Student: The target is a MerR DNA-binding transcriptional regulator from Dielma fastidiosa: MNEQQTLKKLADLFHVAPSALRYWDNEGLIRFERSTDNNYRMPTWKTMLDICDVILNRSLSIPVKSIRELPKMNADQQLKLLADSEAKLLNQIKEIEETLSAIQHKKALLENVKQLEAMKDFMLVEAKIPSIRSFSFESREDMELFIYDPSRSAILLLPQGACLYGMFTDNEQDELFRAGDKALKRYLKGLLKLNSDDASINTASVFYEAATARNLKTGMIIGKYMGTAFDQDRTDYYEAWLEIID

The starting binder is a nanobody: QVQLVESGGGSVQAGGSLRLSCAASGSTSSIIYMGWFRQAPGKEREGVAALLIKNGKGYYANSVKGRFTVSLDNAKNTVYLQMNSLKPEDTALYYCAAYVLLKDSSGSSYQEYYWGQGTQVTVSA

The predicted pose of the binder on its target:
């Protein structure tokens, strides 16, 4: 059997690529003896154990550099190496769980948009809207909060047609655009749509028409960002409350 | 605690101009925005123009865009509404309003609208 066939047979046995065995040999992770007849690589039972050790340690996400040093490590040194690998994997699990939670949150917001859209009407509700502070696109802290949870983003549509962007807050020390409700207040609730490229193109008029039909006096519209999706155009969706005034 | 006094109303023929003034006094540092509303006989009060105090940016209802301009004189705490190319449908009682963020006796924040008495604008055909 020639050297290439020996490596291929060995690679097949361990379910690895033959190139991986050559790489591990070149890196000093596994050792072959050499034939006195032709200088071919000869696997021994020690070669087989070396391959098993590499496969095991690679399956534990231990880098090749660290595997090369393992023969010089005592049990305490190996325990530290394994503890470091464990801590890294636990951090990766935490990051994956945070990403999954963010996906579930975004799904819930878009499901709420679909529910509001399916109602096709406005609801007279009692609600207690939180305080809304100012928002700056030039503030790193504000942008990080938006990235982390876009649904903290608020819009205020004023009676004169202004669109003011803010953030919901529980902190009374913030510079507020609107103080949070102290008690339940009446609102006309529905879905607000804004064109993503031009906020002056929006569905606020539908809220005011619905209020006029009910002989209600009104104030501003308060919106909670739900998401952005294509709806004939790129559309920003808000769960929104039109203030009712005596 | 904000008091608003409007002035500058009157009668003018279509195509004419008027300038309304709204002087604010009292706790003026608490004002978030000031603006103009109008009410024609038999109609609901409607927003006309507003100015955000922090940056001086003006906002306008579609019916007045390009014809009306709102501006602020910080030294006098006075907001102006320049009304050009006036039309008979602009005839209304014009109110100045201030949206103010205040603290109650317990230190809790709340918002309040303060209104002027109104100034009449009449535009004849």
């Amino acid at each position: 059997m020639n050297e290439q066939q020996t490596l291929k047979k060995l690679a097949d046995l361990f379910h690895v690529a033959p190139s991986a065995l050559r790489y591990w040999d070149n890196e000093g992770l596994i050792r072959f003896e050499r034939s006195t007849d032709n200088n071919y690589r000869m696997p021994t039972w020690k070669t087989m154990l070396d391959i098993c050790d590499v496969i095991l340690n690679r399956s534990l996400s231990i880098p090749v550099k660290s595997i090369r040093e393992l023969p010089k490590m005592n049990a305490d040194q190996q325990l530290k190496l394994l503890a470091d690998s464990e801590a890294k994997l636990l951090n990766q699990i935490k990051e994956i769980e945070e990403t999954l939670s963010a996906i579930q949150h975004k799904k819930a917001l878009l499901e709420n948009v679909k529910q509001l859209e399916a109602m096709k009407d406005f609801m007279l509700v009692e609600a207690k809207i939180p305080s809304i502070r100012s928002f700056s696109f030039e503030s790193r802290e504000d942008m990080e909060l938006f990235i982390y949870d876009p649904s903290r983003s608020a819009i205020l549509l004023l009676p004169q047609g202004a669109c003011l962007y803010g953030m919901f807050t529980d902190n009374e020390q913030d510079e507020l655009f609107r103080a949070g409700d102290k008690a339940l207040k009446r609102y006309l609730k529905g879905l607000l749509k804004l064109n993503s490229d031009d906020a002056s193109i929006n569905t606020a008029s539908v809220f005011y028409e619905a209020a006029t039909a009910r002989n209600l006096k009104t104030g501003m519209i308060i919106g909670k960002y739900m998401g952005t999706a294509f709806d004939q155009d790129r559309t920003d969706y808000y769960e929104a409350w039109l203030e009712i005034i005596d | 605690q904000v008091q608003l006094v409007e002035s500058g109303g009157g009668s003018v023929q279509a195509g004419g101009s008027l300038r309304l003034s709204c002087a604010a006094s009292g706790s003026t540092s608490s004002i978030i925005y000031m603006g103009w509303f109008r009410q024609a006989p038999g109609k609901e009060r409607e927003g006309v123009a507003a100015l955000l105090i922090k940056n001086g940016k003006g906002y306008y209802a579609n019916s007045v865009k390009g014809r009306f301009t709102v501006s602020l004189d910080n030294a006098k705490n006075t907001v102006y509404l320049q009304m050009n190319s006036l039309k008979p449908e602009d005839t209304a009682l014009y109110y100045c309003a201030a949206y103010v963020l205040l603290k109650d006796s317990s230190g809790s924040s709340y918002q309040e609208y303060y209104w002027g008495q109104g100034t009449q604008v009449t535009v004849s055909a």

How does it sit?

Tutor: All structures and outcomes here are computed, with no measurements behind them. Numbering is sequential along each chain, not by an antibody scheme.

The binder covers target strands and neighbouring loops. Its Tyr33 in CDR1 rests on target Leu158, and framework Phe37 on target Pro159 and Gln160. In CDR2, Ala50 meets target Gln160, Tyr59 meets target Ala162, and Lys54 forms a salt bridge with target Glu175. CDR3 reaches target Leu176, Phe177, Ala179, Lys182 and Met220. This design is our initial reference.

Student: Binder Leu101 lies against target Leu176, and binder Tyr113 grazes target Met220. Is the variant with p.Leu101Gly and p.Tyr113Ile a better binder than the reference?

Tutor: No, it is predicted to be far poorer, with no reliable placement. Glycine probably sacrifices hydrophobic contact and loosens CDR3, though either mutation could be responsible.

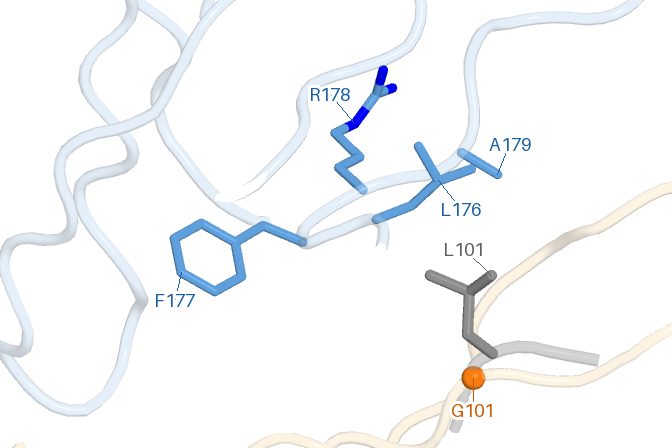
Close-up of p.Leu101Gly, with the old side chain gray, the new residue orange, and target Leu176 through Ala179 blue. In every panel, a dashed line is a polar contact in that particular model; a bond that most other predictions lack is treated as absent in the text.

Student: Binder Ala50 touches target Gln160, while binder Ser108 brushes target Lys182. Do p.Ala50Trp and p.Ser108Asn make a better binder?

Tutor: No, a much worse one in the predictions. No convincing complex emerges, perhaps because tryptophan is too bulky beside target Gln160.

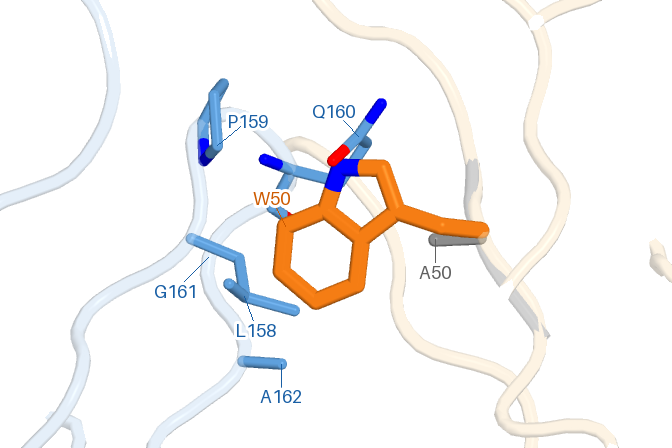
Mutation p.Ala50Trp, overlaid on the reference pose beside target Leu158 through Ala162.

Student: Binder Tyr33 and Leu101 contact target Leu158 and Leu176, respectively. After p.Tyr33Trp and p.Leu101Asp, how well does it bind?

Tutor: Probably far less well, as the modelled binder finds no dependable position. Aspartate would put charge against a hydrophobic leucine, and tryptophan may crowd its neighbours.

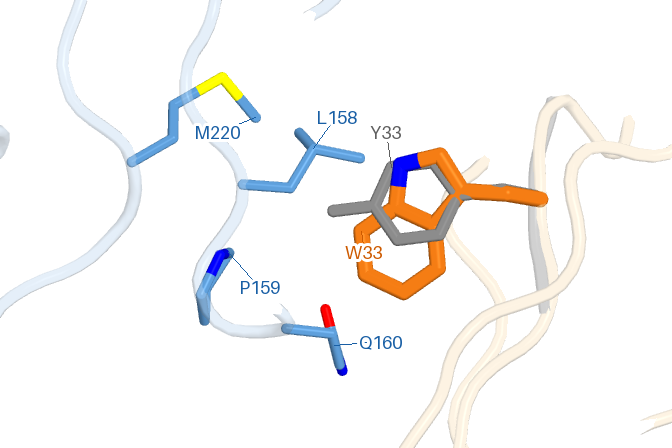
Mutation p.Tyr33Trp, overlaid on the reference pose near target Leu158, Gln160 and Met220.

Student: Do p.Ala50Val and p.Leu101Ile, at the positions touching target Gln160 and Leu176, disrupt association?

Tutor: No, predicted association improves, and this variant becomes the reference. Val50 adds target Leu158 to its contacts, and Ile101 adds target Arg178 and Ala179. Binder Tyr59 gains target Leu164, although binder Tyr99 and Gln111 lose their original hydrogen bonds. The branched hydrophobic side chains plausibly fit more snugly, but their contributions cannot be separated.

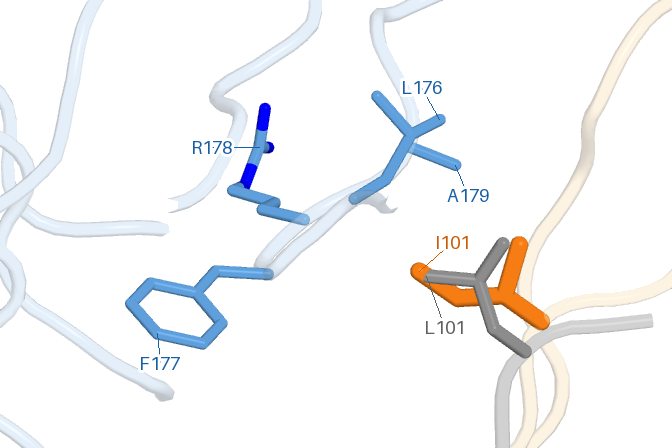
Mutation p.Leu101Ile with target Leu176, Phe177, Arg178 and Ala179.

Student: Binder Leu52 leans on target Phe177, and binder Ile101 on target Leu176, Arg178 and Ala179. Is the variant with p.Leu52Phe and p.Ile101Leu better?

Tutor: No, it is computed to bind more poorly. Phe52 spreads across target Leu156, Leu158 and Ala162 through Leu164, while Leu101 lacks the target Arg178 contact. Binder Phe37 loses target Pro159 and Gln160, suggesting that the new packing comes at the framework's expense.

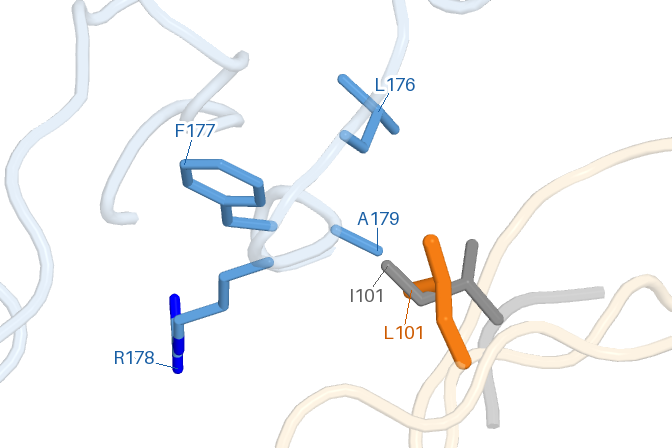
Mutation p.Ile101Leu beside target Leu176 through Ala179.

Student: Binder Tyr33 now touches target Leu158 and Leu164 and hydrogen-bonds to the target Phe177 backbone. Binder Tyr110 skims target Ala179 and Lys182. Do p.Tyr33Gln and p.Tyr110Asn improve the binder?

Tutor: No, predicted binding is worse. Asn110 remains marginal, while Gln33 retains only target Leu158. Losing the hydrogen bond and some packing is the likely cost.

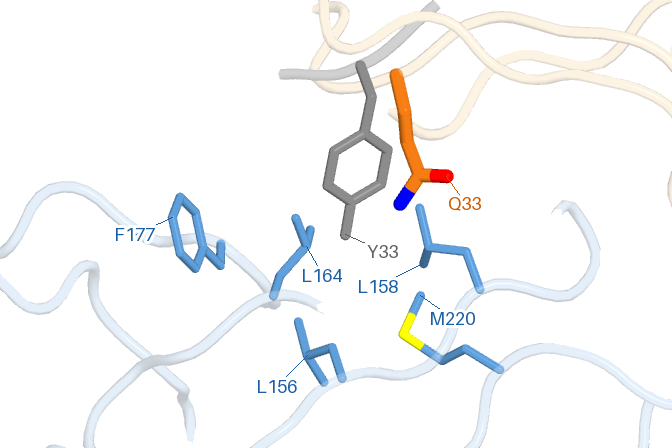
Mutation p.Tyr33Gln among target Leu158, Leu164 and Phe177.

Student: Binder Ser30 has no lasting contact, while binder Tyr99 lies against target Arg178 and hydrogen-bonds to the target Ala179 backbone. How is binding after p.Ser30Asn and p.Tyr99Asn?

Tutor: Probably about the same, by the predictions, so the reference stays. Neither asparagine holds the target steadily. Elsewhere, binder Leu52 and Lys54 gain contacts while Phe37, Tyr59 and Ala61 lose some. The ring at binder position 99 appears dispensable.

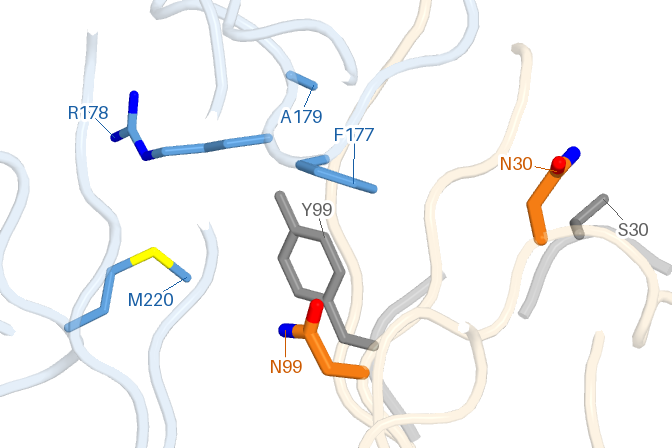
Mutations p.Tyr99Asn and p.Ser30Asn, with target Phe177, Arg178, Ala179 and Met220.

Student: Binder Leu52 touches target Phe177, and binder Ser109 hydrogen-bonds with target Glu172 and Lys182. Do p.Leu52Asn and p.Ser109Leu disrupt association?

Tutor: Yes, modelled association is severely disrupted, leaving no trustworthy pose. Asparagine may suit the hydrophobic patch poorly, and leucine lacks the hydroxyl that serine offers target Glu172.

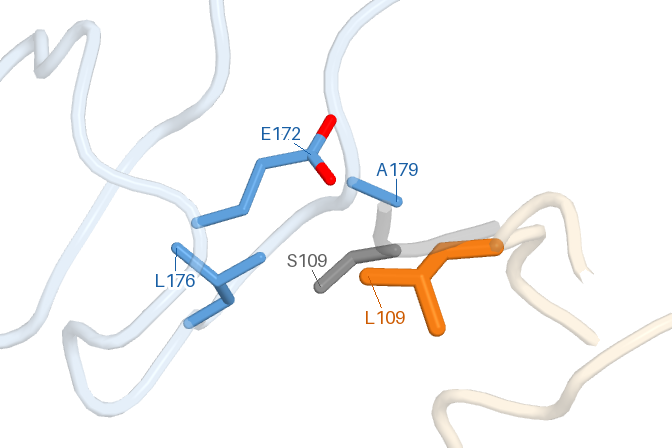
Mutation p.Ser109Leu near target Glu172, Leu176 and Ala179.

Student: Binder Val50 sits against target Leu158 and Gln160, and binder Gln111 lightly touches target Arg178, Ala179, Lys185 and Glu243. Does the variant with p.Val50Leu and p.Gln111Ile beat the reference?

Tutor: No, it is expected to bind far more poorly, and its placement is uncertain. Leucine may overfill the space, while isoleucine brings a nonpolar group into largely charged surroundings.

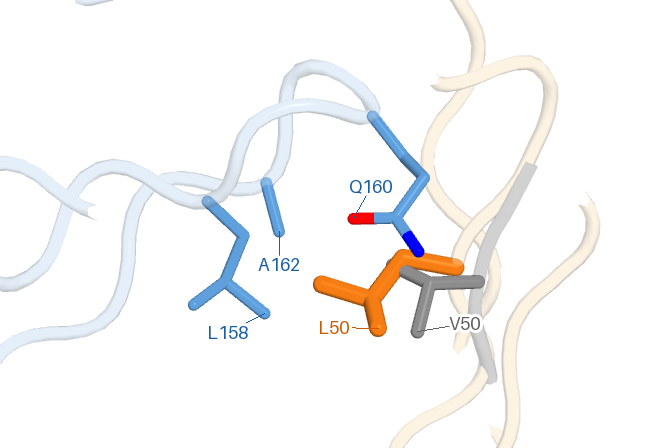
Mutation p.Val50Leu, overlaid on the reference pose with target Leu158, Gln160 and Ala162.

Student: Binder Tyr33 engages target Leu158, Leu164 and Phe177, and binder Tyr99 engages target Arg178 and Ala179. Do p.Tyr33Arg and p.Tyr99His make a better binder?

Tutor: Yes, they are predicted to, and both join the reference. Arg33 keeps target Leu158 and the Phe177 backbone hydrogen bond, while His99 only grazes the target. Binder Leu52 gains target Leu164, and binder Ser108 and Gln111 gain hydrogen bonds to target Lys182 and the Ala179 backbone. Arginine's long stem and donor tip may cover tyrosine's roles where glutamine falls short, though the gain belongs to the pair.

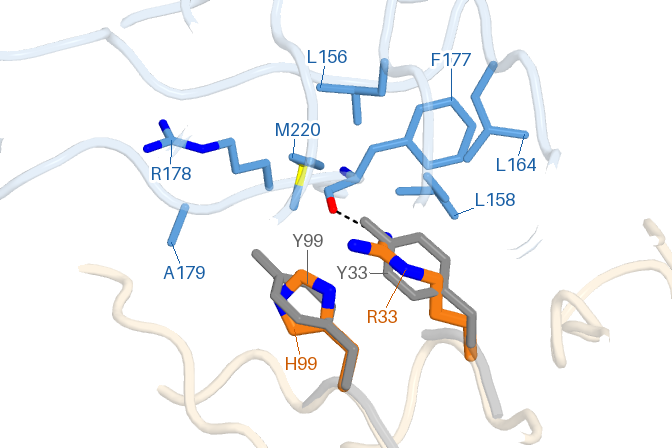
Mutations p.Tyr33Arg and p.Tyr99His, with target Leu158, Leu164, Phe177, Arg178 and Met220.

Student: Binder Tyr59 covers target Ala162 and Leu164, and binder Asp104 has no persistent partner. After p.Tyr59Ile and p.Asp104Ser, how well does it bind?

Tutor: Probably far less well, with no credible predicted pose. Isoleucine may be unable to replace a flat ring lying across the target strand.

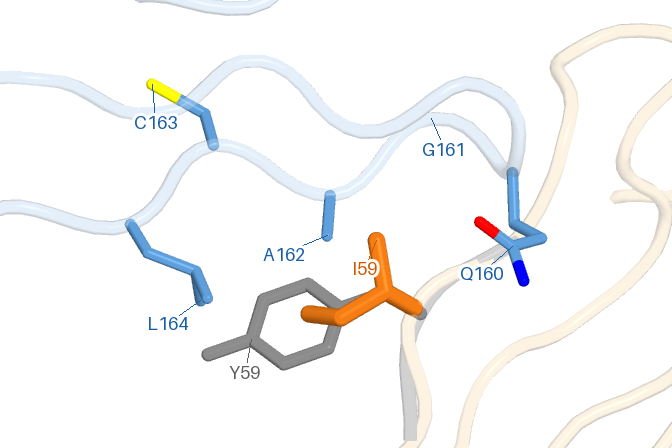
Mutation p.Tyr59Ile, overlaid on the reference pose along target Gln160 through Leu164.

Student: Binder Val50 contacts target Gln160, and binder His99 brushes target Phe177, Arg178 and Met220. Do p.Val50Ser and p.His99Arg disrupt association?

Tutor: Yes, predicted association suffers greatly, and no clear arrangement emerges. Serine probably gives up useful packing, and the new arginine could be repelled by target Arg178.

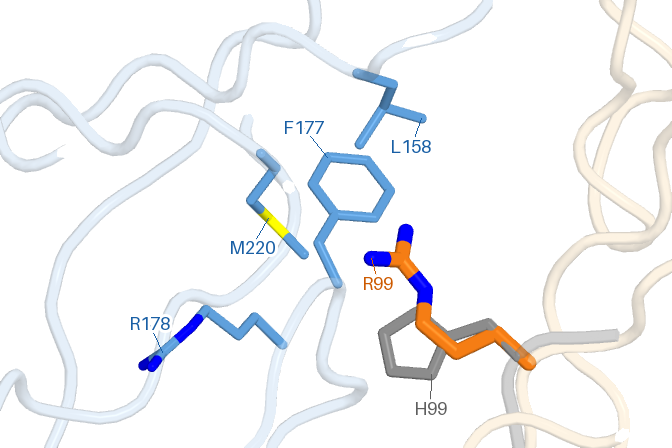
Mutation p.His99Arg, overlaid on the reference pose near target Phe177, Arg178 and Met220.

Student: Binder Arg33 holds target Leu158 and the Phe177 backbone, while binder Gly35 just reaches target Gln160. Is the variant with p.Arg33Lys and p.Gly35Arg better?

Tutor: No, it is modelled as far poorer, without a settled pose. Lysine may miss the hydrogen bond, and arginine may not fit where glycine sits.

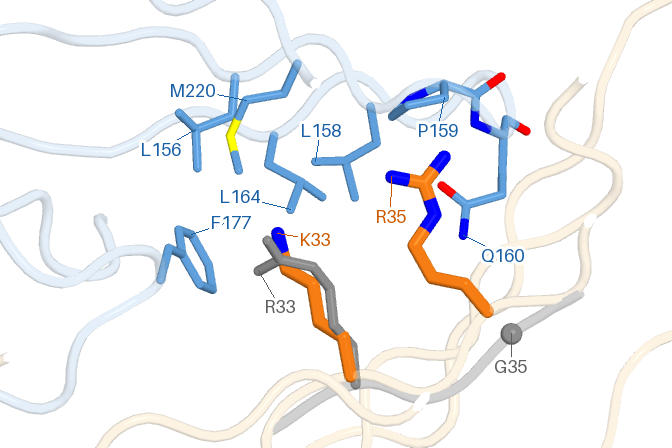
Mutations p.Arg33Lys and p.Gly35Arg, overlaid on the reference pose with target Leu158, Gln160 and Phe177.

Student: Binder Leu52 and Tyr59 both touch target Leu164, and Tyr59 also meets target Ala162. Do p.Leu52Phe and p.Tyr59Met improve the binder?

Tutor: No, predicted binding is much worse, with no reliable contacts to explain it. Phenylalanine may crowd the patch, while flexible methionine may substitute poorly for tyrosine's ring.

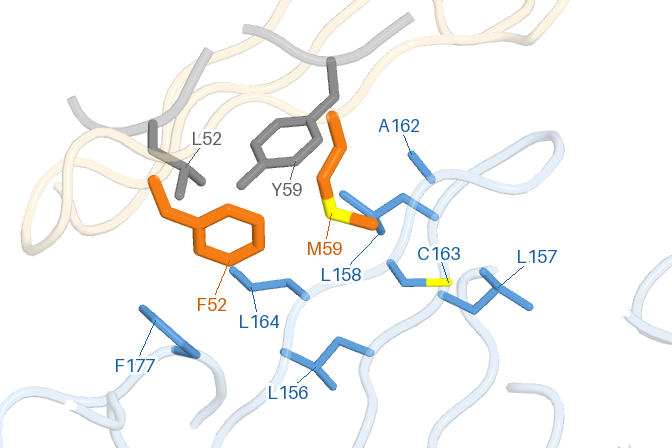
Mutations p.Tyr59Met and p.Leu52Phe, with target Leu158, Ala162, Leu164 and Phe177.

Student: Which design is best overall?

Tutor: The one carrying p.Tyr33Arg, p.Ala50Val, p.Tyr99His and p.Leu101Ile: QVQLVESGGGSVQAGGSLRLSCAASGSTSSIIRMGWFRQAPGKEREGVAVLLIKNGKGYYANSVKGRFTVSLDNAKNTVYLQMNSLKPEDTALYYCAAHVILKDSSGSSYQEYYWGQGTQVTVSA

Its predicted binding is far better than the starting design's, with moderate confidence in the interface.

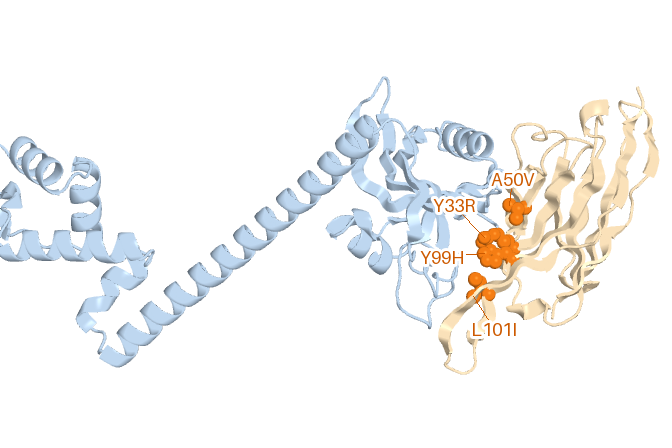
The final complex, with the target pale blue, the binder pale orange, and side chains differing from the start as orange spheres.

Student: What does this target want from a binder?

Tutor: The predictions favor closely fitted packing over target Leu158 through Leu164, supplied by binder Phe37, a compact valine at 50, leucine at 52 and tyrosine at 59. Binder position 33 suits a long side chain that both packs and donates a hydrogen bond to the target Phe177 backbone, as arginine and tyrosine do.

Along the target loop, they favor hydrophobic isoleucine at binder position 101, the salt bridge from binder Lys54 to target Glu175, and polar binder Ser108, Ser109 and Gln111 bonding to target Lys182, Glu172 and Ala179, respectively. Binder position 99 tolerates tyrosine, asparagine or histidine.

Because mutations come in pairs, the warnings are tentative. In the binder, the predictions discourage large or polar residues at 50, phenylalanine or asparagine at 52, losing the ring at 59, glycine or aspartate at 101, tryptophan, glutamine or lysine at 33, arginine at 35 or 99, and hydrophobic replacements at 109 or 111.